# A helical minibinder against a Bacillota DNA-binding protein

A tryptophan lends its broad indole ring to one side of the site considered here, on a DNA-binding protein from Bacillota. It sits on a strand near several basic residues, and helices bearing tyrosines make up much of the remaining surface.

Target sequence: MIQNQELLKGSSSILILKMLEKEPMYGYQMIKTIEERSNCAFQWKEGSLYPILYSMEKKGLIKSYWKEEIRKRKYYEITSMGMKEVKKLENDWQLFSQSMKVLLGGAL

Starting binder, 81 residues: MSAAEREALELMAEKTFEYLSEFKAEGIKEIDDEFYDLFFDAFFKKLDELAPSVSDLSGEKLAIEAFKSADKLAKELLAKQ

Predicted complex (target, then binder):
Amino acid sequence: MIQNQELLKGSSSILILKMLEKEPMYGYQMIKTIEERSNCAFQWKEGSLYPILYSMEKKGLIKSYWKEEIRKRKYYEITSMGMKEVKKLENDWQLFSQSMKVLLGGAL
Amino acid sequence: MSAAEREALELMAEKTFEYLSEFKAEGIKEIDDEFYDLFFDAFFKKLDELAPSVSDLSGEKLAIEAFKSADKLAKELLAKQ
């Protein structure tokens, strides 16, 4: 389990956008999906996730709607602005991770 | 997003764990995904209502008023269980 809160918080936006790139999702679904696919390396709390989702919606990266079947759930979907943002974030992460490998792998 | 809104979100993140723990300690049986969606929706709706044109509310006061709305909804939902 990742214990560093700054790493968890700093990675949340790209991970949320990547999940929503594939399909609309609701908050609990995102929490369970990231926990399962990371083998419990990421364990988001609701108190941390929902403020991030609110902030991302205010920035126009995602939008929400209610969907009612058996239960009423708030779904989030990525916007065109969010699609552009995830591309930028992936490029930044790729450069960051390559740079970290070089510097930690021997260049320092 | 305004400085007051940012402060309100930080306060909400800090206080939500403590608040929900009190419900569990009181023997409240079910806090599920529908509860979380409705709770935070009530908080954010009140925050959006108060924040856009309010230069005279602090982030703390915004958080308190938004939390009151979410708390009212939480108590109504749990009373139906």

The binder meets the target mainly through its first two helices. Every structure and binding effect described here is computed, and none has been measured. Each design is made from the incumbent, the best binder so far, and compared with it.

## 1. Positions 37 and 44

Changing D to I at position 37 and F to M at position 44, both in helix 2, is predicted to be very harmful. In the incumbent, binder D37 hydrogen-bonds to target Y50 and the backbone of K74, while binder F44 rests against target Y50 and Y54. Isoleucine cannot make those bonds, and methionine lacks a ring. Either loss could matter, but the variant has no reliable pose to examine. Neither edit is kept.

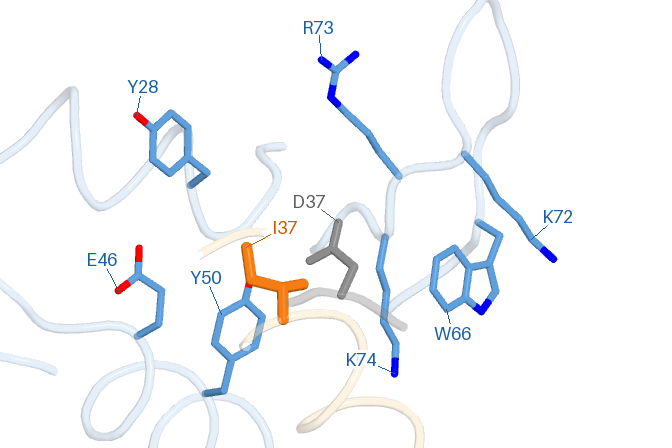
D to I at position 37, laid onto the earlier pose near target Y50, W66 and K74, with the old side chain gray, the new one orange and target residues blue. Each close-up shows one of several predicted models, with close polar atoms joined by dashes; only those that persist from model to model count as bonds in the text.

## 2. Positions 9, 40 and 44

With L to M at position 9, F to D at position 40 and F to L at position 44, predicted affinity decreases sharply. The model cannot place this variant with confidence. Binder F40 had lain against target E46 and Y50, so an aspartate there would remove a ring and bring like charges together. The other edits alter side chains that touched target Y54. The incumbent stays.

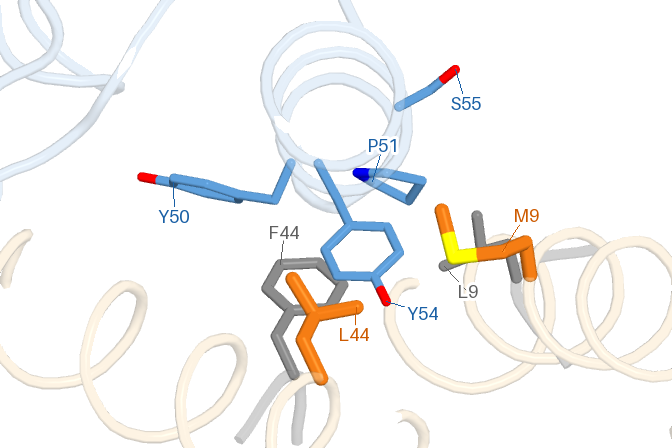
L to M at position 9 and F to L at position 44, with target Y50, P51 and Y54.

## 3. Positions 5, 40 and 44

This design combines E to K at position 5, F to L at position 40 and F to Y at position 44, and is predicted to bind far more weakly. Binder E5, in helix 1, had formed a salt bridge with target K58, which a lysine would be expected to repel. Both phenylalanines beside target Y50 change too, and with the pose uncertain, the effects cannot be separated. All are discarded.

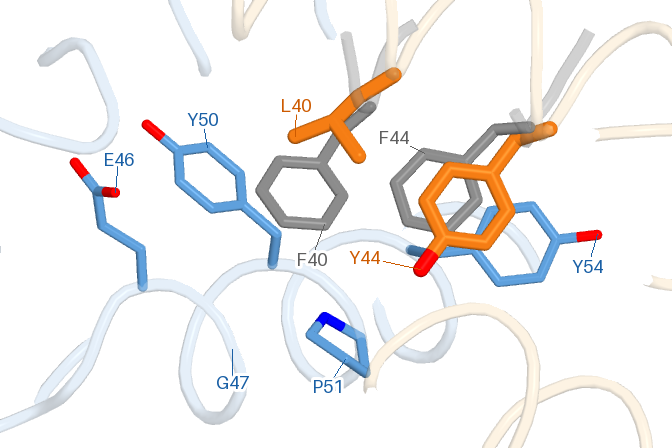
F to Y at position 44 and F to L at position 40, with target E46, Y50 and Y54.

## 4. Positions 9, 44 and 48

The combination of L to M at position 9, F to S at position 44 and D to E at position 48 is computed to be unfavorable. All three original side chains touch target Y54, and binder D48 also pairs with target K58. Serine would leave much of the phenylalanine's space empty, a plausible cost, though no dependable pose emerges. The incumbent is retained.

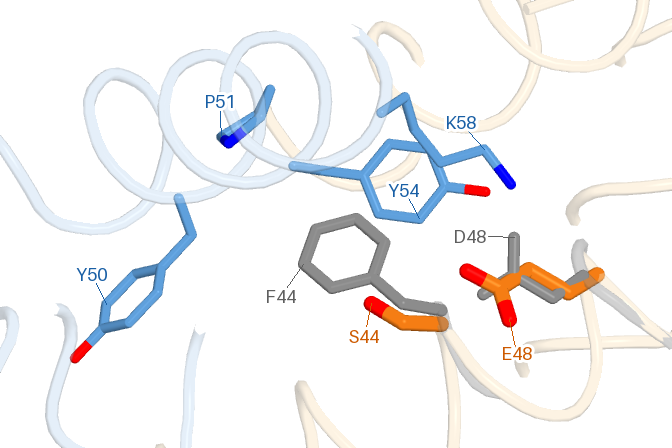
D to E at position 48 and F to S at position 44, with target Y50, Y54 and K58.

## 5. Positions 5, 34 and 47

After E to I at position 5, E to F at position 34 and L to Y at position 47, the binder is predicted to bind more weakly. Its new F34 lies along target R71 and K72, which the glutamate only grazed. However, binder I5 gives up the salt bridge to target K58, and binder Y47 hardly reaches target Y54, where leucine had nestled. Helix 1 also shifts its contacts around target G47 and P51. The losses seem to outweigh the gains, and the edits are dropped.

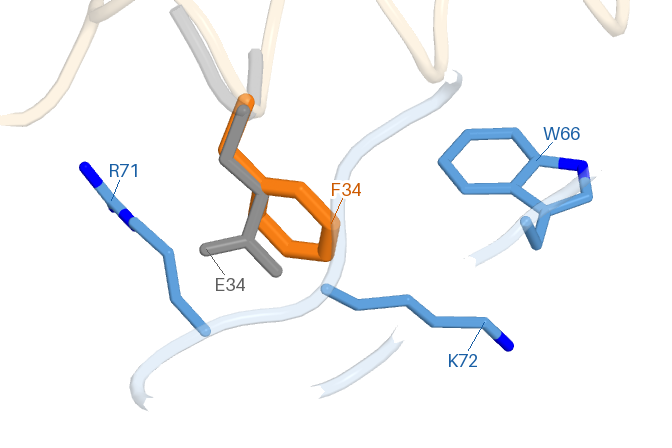
E to F at position 34, with target W66, R71 and K72.

## 6. Positions 9, 40 and 41

Predicted affinity decreases steeply with L to E at position 9, F to G at position 40 and D to P at position 41. The pose is unresolved. Glycine and proline side by side would tend to disrupt helix 2, and they remove both the ring against target Y50 and the salt bridge to target K74. Glutamate also puts a charge where leucine met target Y54. Nothing carries forward.

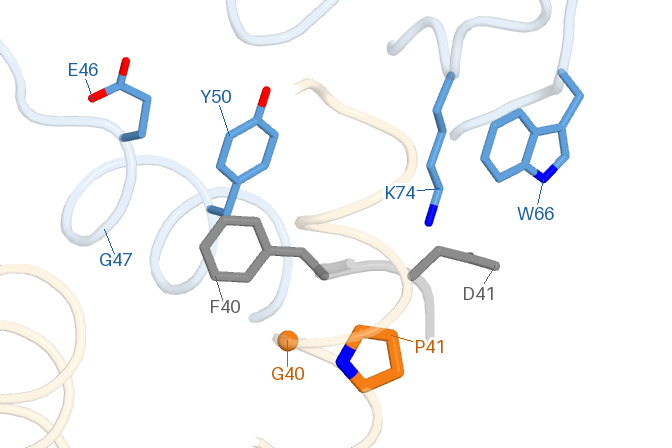
F to G at position 40 and D to P at position 41, with target Y50, W66 and K74.

## 7. Positions 32, 33 and 40

Together, D to I at position 32, D to Q at position 33 and F to Q at position 40 are predicted to be strongly harmful. The binder's aspartates, at the entry to helix 2, had paired with target R71, and D33 with target R73 as well. Neutral replacements forfeit that attraction, while position 40 loses its ring. These explanations are tentative because no trustworthy pose is found. The incumbent stands.

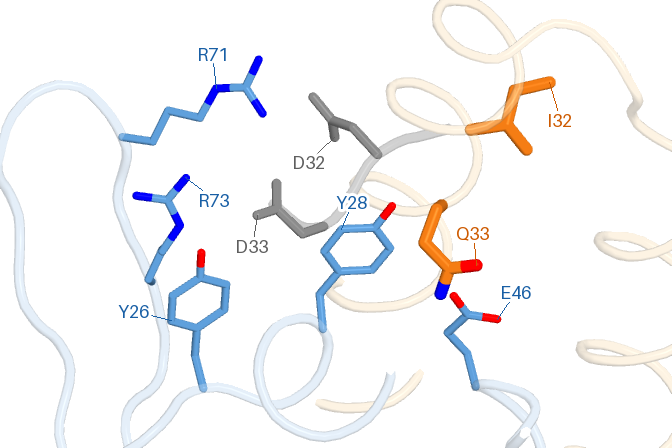
D to Q at position 33 and D to I at position 32, laid onto the earlier pose near target Y28, R71 and R73.

## 8. Positions 38, 40 and 44

A design with L to R at position 38 and F to Y at both positions 40 and 44 is predicted to bind much more weakly. Binder L38 had leaned on target W66, and arginine would bring positive charge to an already basic region. The tyrosines preserve the rings but add hydroxyls that need room and partners. Lacking a credible pose, the model singles out none of these edits, and all are set aside.

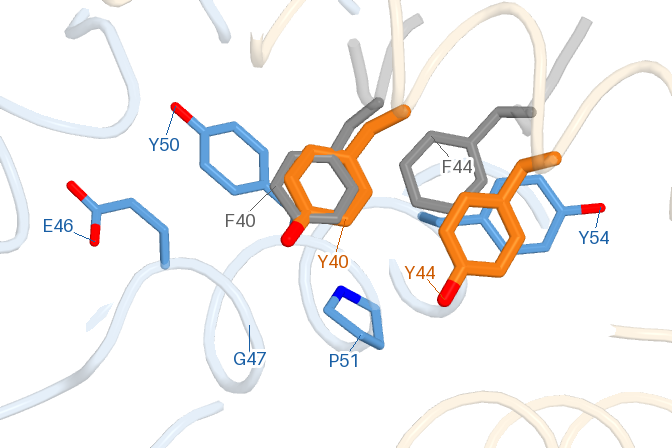
F to Y at positions 44 and 40, with target E46, Y50 and Y54.

## 9. Positions 9, 40 and 48

The set of L to N at position 9, F to L at position 40 and D to I at position 48 is computed to be highly unfavorable. Its placement is uncertain. Asparagine offers target Y54 less nonpolar surface, leucine offers target Y50 no ring, and isoleucine can neither hydrogen-bond to target Y54 nor pair with K58. The incumbent is unchanged.

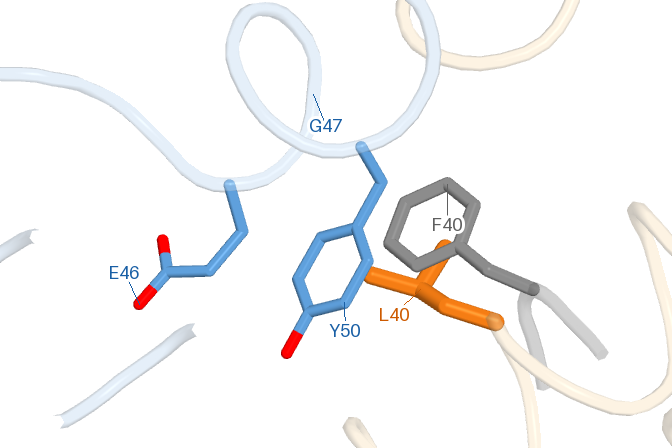
F to L at position 40, laid onto the earlier pose near target E46, G47 and Y50.

## 10. Positions 9 and 37

Predicted affinity decreases with L to M at position 9 and D to E at position 37. Binder M9 keeps touching target Y54 and adds P51. Binder E37 holds the backbone of target K74 and reaches Y26 and R73, but loses the hydrogen bond to Y50 and the contact with W66. Binder T16 also leaves target G47. The lost Y50 bond may be the main cost, although neither edit is isolated. Both are dropped.

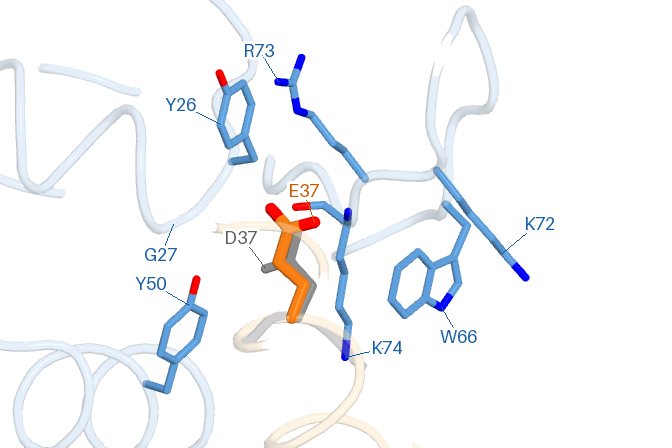
D to E at position 37, with target Y26, Y50, W66, R73 and K74.

## 11. Positions 1, 12 and 36

With M to Q at position 1, M to F at position 12 and Y to K at position 36, the design is predicted to bind more tightly. Binder Q1 turns a simple contact with target S55 into a hydrogen bond. In helix 1, binder F12 covers target G47, Y50 and P51, where methionine reached only P51; glycine's lack of a side chain plausibly leaves room for the ring. Binder K36 gives up the tyrosine's contact with target Y50 but forms a salt bridge with E46. Although the contact of binder T16 with target G47 and the bridge from binder D33 to target R71 are lost, this design becomes the incumbent, with credit shared among its edits.

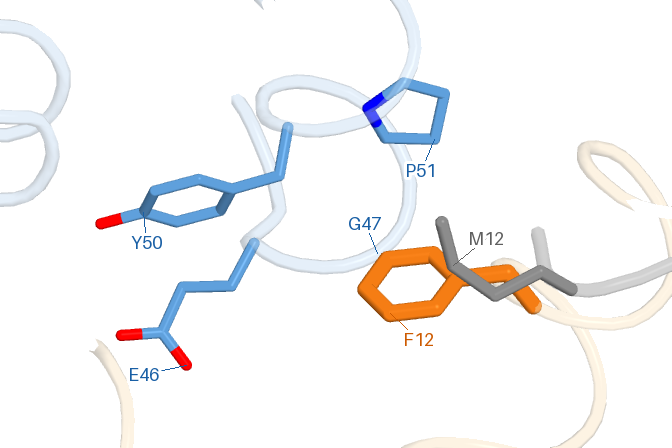
M to F at position 12, with target G47, Y50 and P51.

## 12. Positions 33 and 40

Predicted affinity increases greatly with D to E at position 33 and F to Y at position 40. In the incumbent, binder D33 sits close to the like charge of target E46. The longer E33 stays against target Y28 and forms a salt bridge with R73. Binder Y40 keeps a ring on target Y50 and donates a hydrogen bond to E46. Both edits plausibly suit this acidic spot, and the result suggests that Y40 alone does not explain design 8. Both enter the new incumbent.

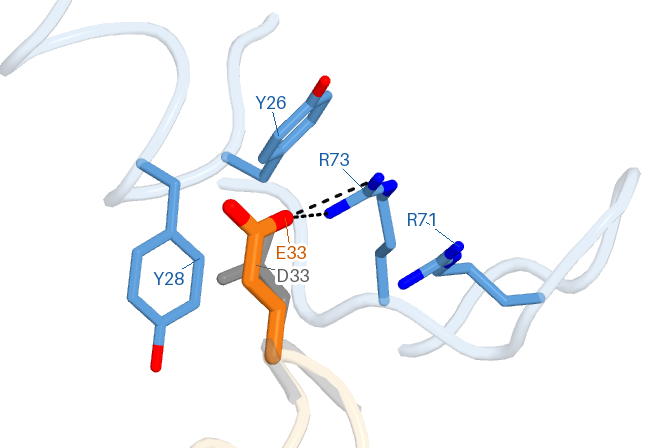
D to E at position 33, with target Y28, R71 and R73.

## 13. Positions 9, 32 and 36

Changing L to Q at position 9, D to E at position 32 and K to I at position 36 is computed to be very unfavorable. Binder Q9 retains target P51 but lets go of Y54, and binder Q1 and E5 lose their hydrogen bonds to target S55 and Y54. Binder I36 touches target E46 and Y50 but cannot form the lysine's salt bridge. Binder E32 finds no steady partner. A loosened helix 1 and the missing charge pair probably outweigh the gains elsewhere, including a bridge from binder E33 to target R71. The edits are discarded.

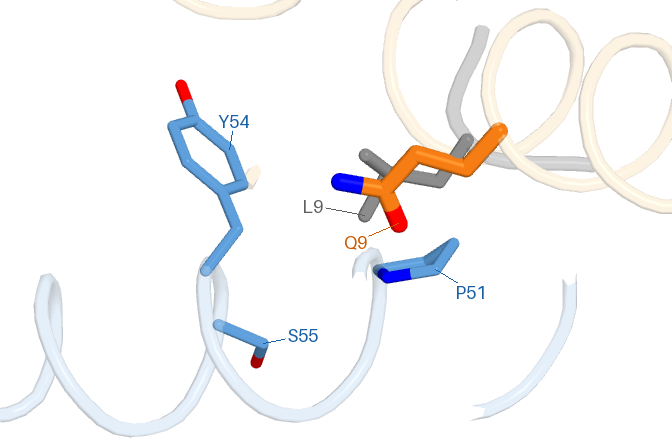
L to Q at position 9, with target P51, Y54 and S55.

## 14. Positions 23, 37 and 66

The combination of F to L at position 23, D to E at position 37 and A to S at position 66 is predicted to be helpful. Binder positions 23 and 66, in helices 1 and 3, make no lasting target contact before or after. Binder E37 preserves the hydrogen bonds to target Y50 and the K74 backbone, stays against W66 and adds Y28. In design 10 the same edit lost the Y50 bond, so its value seems to depend on its surroundings. The other edits may contribute indirectly, and all three join the incumbent.

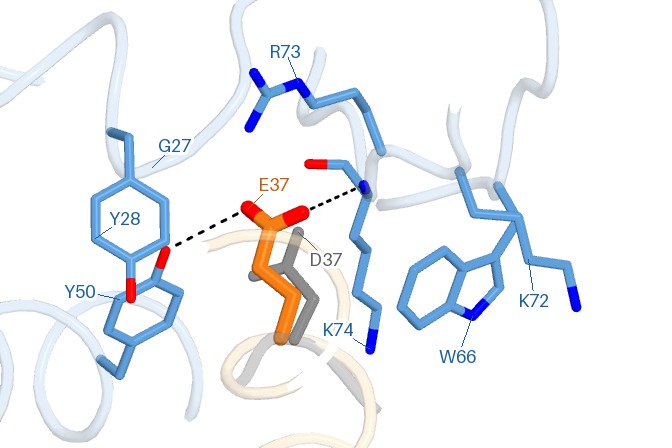
D to E at position 37, with target Y28, Y50, W66 and K74.

## 15. Positions 40 and 48

With Y to F at position 40 and D to I at position 48, the binder is predicted to bind far more weakly. Phenylalanine lacks the hydroxyl that bonded to target E46. Isoleucine removes the salt bridge to target K58 and puts a branched, nonpolar group beside that charge. No convincing pose is available to apportion the loss, and the incumbent remains.

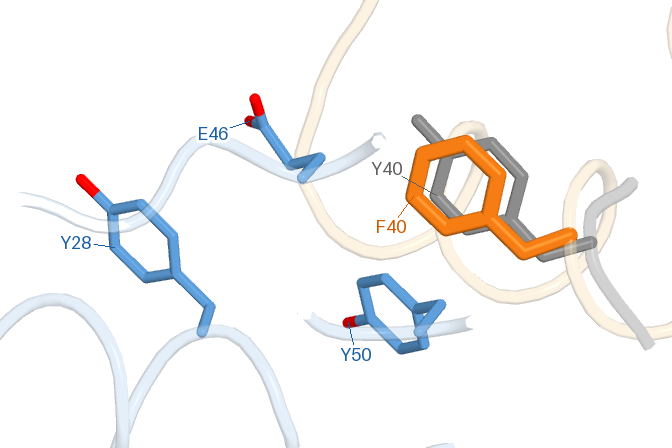
Y to F at position 40, with target Y28, E46 and Y50.

## 16. Positions 30 and 48

The pair of E to K at position 30 and D to G at position 48 is predicted to be harmless, with affinity about unchanged. Binder position 30 lies in a loop and engages the target in neither form. Binder G48 only brushes target Y54 and loses the bridge to K58. That bridge thus appears dispensable, so design 15 more likely suffers from the missing hydroxyl or from isoleucine itself. With no gain, neither edit is kept.

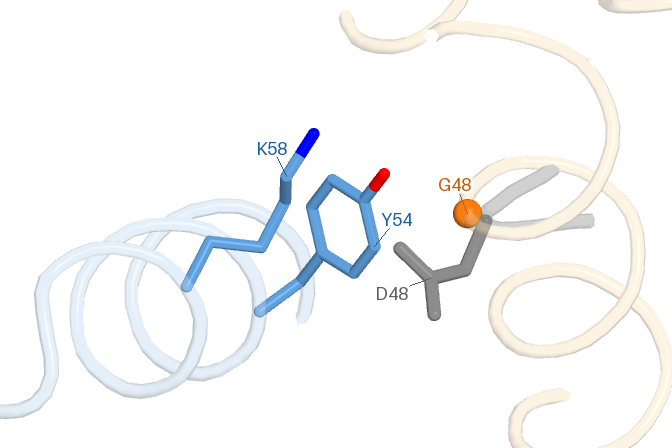
D to G at position 48, with target Y54 and K58.

## 17. Positions 56 and 64

Predicted affinity holds about level after D to G at position 56 and I to T at position 64. These binder residues, in a loop and in helix 3, have no persistent contact with the target in either form, which fits the outcome. The incumbent stays.

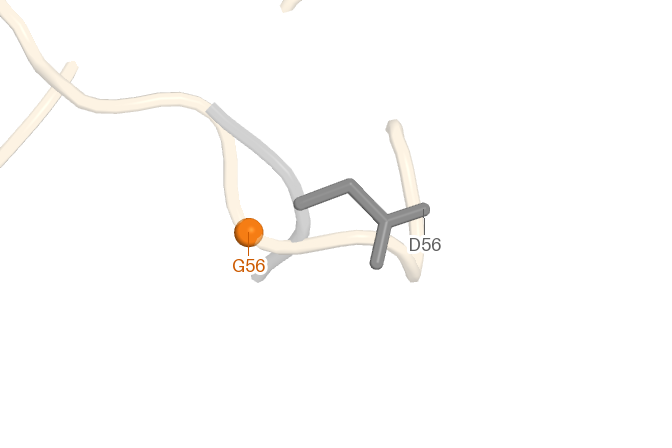
D to G at position 56, with no target residue close enough to be drawn.

## What the target wants

The best binder is design 14, which also carries the edits of designs 11 and 12. It is predicted to bind far more tightly than the start, and its interface is modelled with confidence.

Final sequence: QSAAEREALELFAEKTFEYLSELKAEGIKEIDEEFKELFYDAFFKKLDELAPSVSDLSGEKLAIESFKSADKLAKELLAKQ

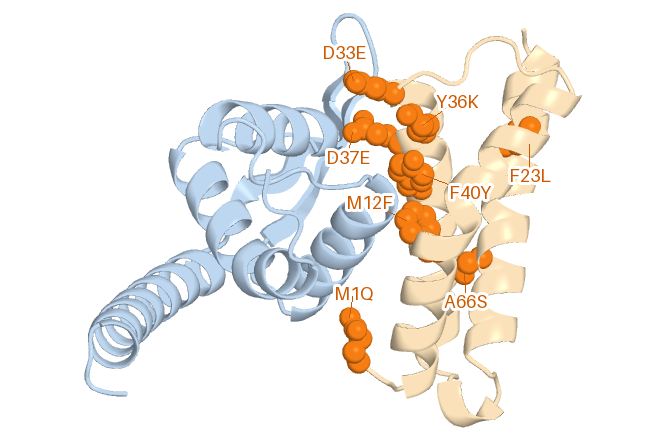
The whole final complex, with the target pale blue, the binder pale orange and side chains that differ from the start as orange spheres.

The predictions favor a nonpolar center over target G47, Y50, P51 and Y54, supplied by binder L9, F12, Y40, F44 and L47. Position 40 does best with a ring whose hydroxyl reaches target E46. Every design that replaces binder F44 or L9 is predicted to bind more weakly, though always with other edits present.

Around that center, the predictions favor matched polar partners. Binder K36 faces target E46, while binder E33, D41 and E5 meet target R73, K74 and K58. Position 37 suits a carboxylate that reaches both target Y50 and the K74 backbone. Binder L38 rests on target W66, and binder Q1 bonds to target S55. Position 48 tolerates glycine, but both designs with isoleucine there fare poorly.

The changes to avoid, as far as these combined edits show, are stripping the rings from positions 40 and 44, placing like charges against target E46 or K58, and putting proline with glycine in the middle of helix 2.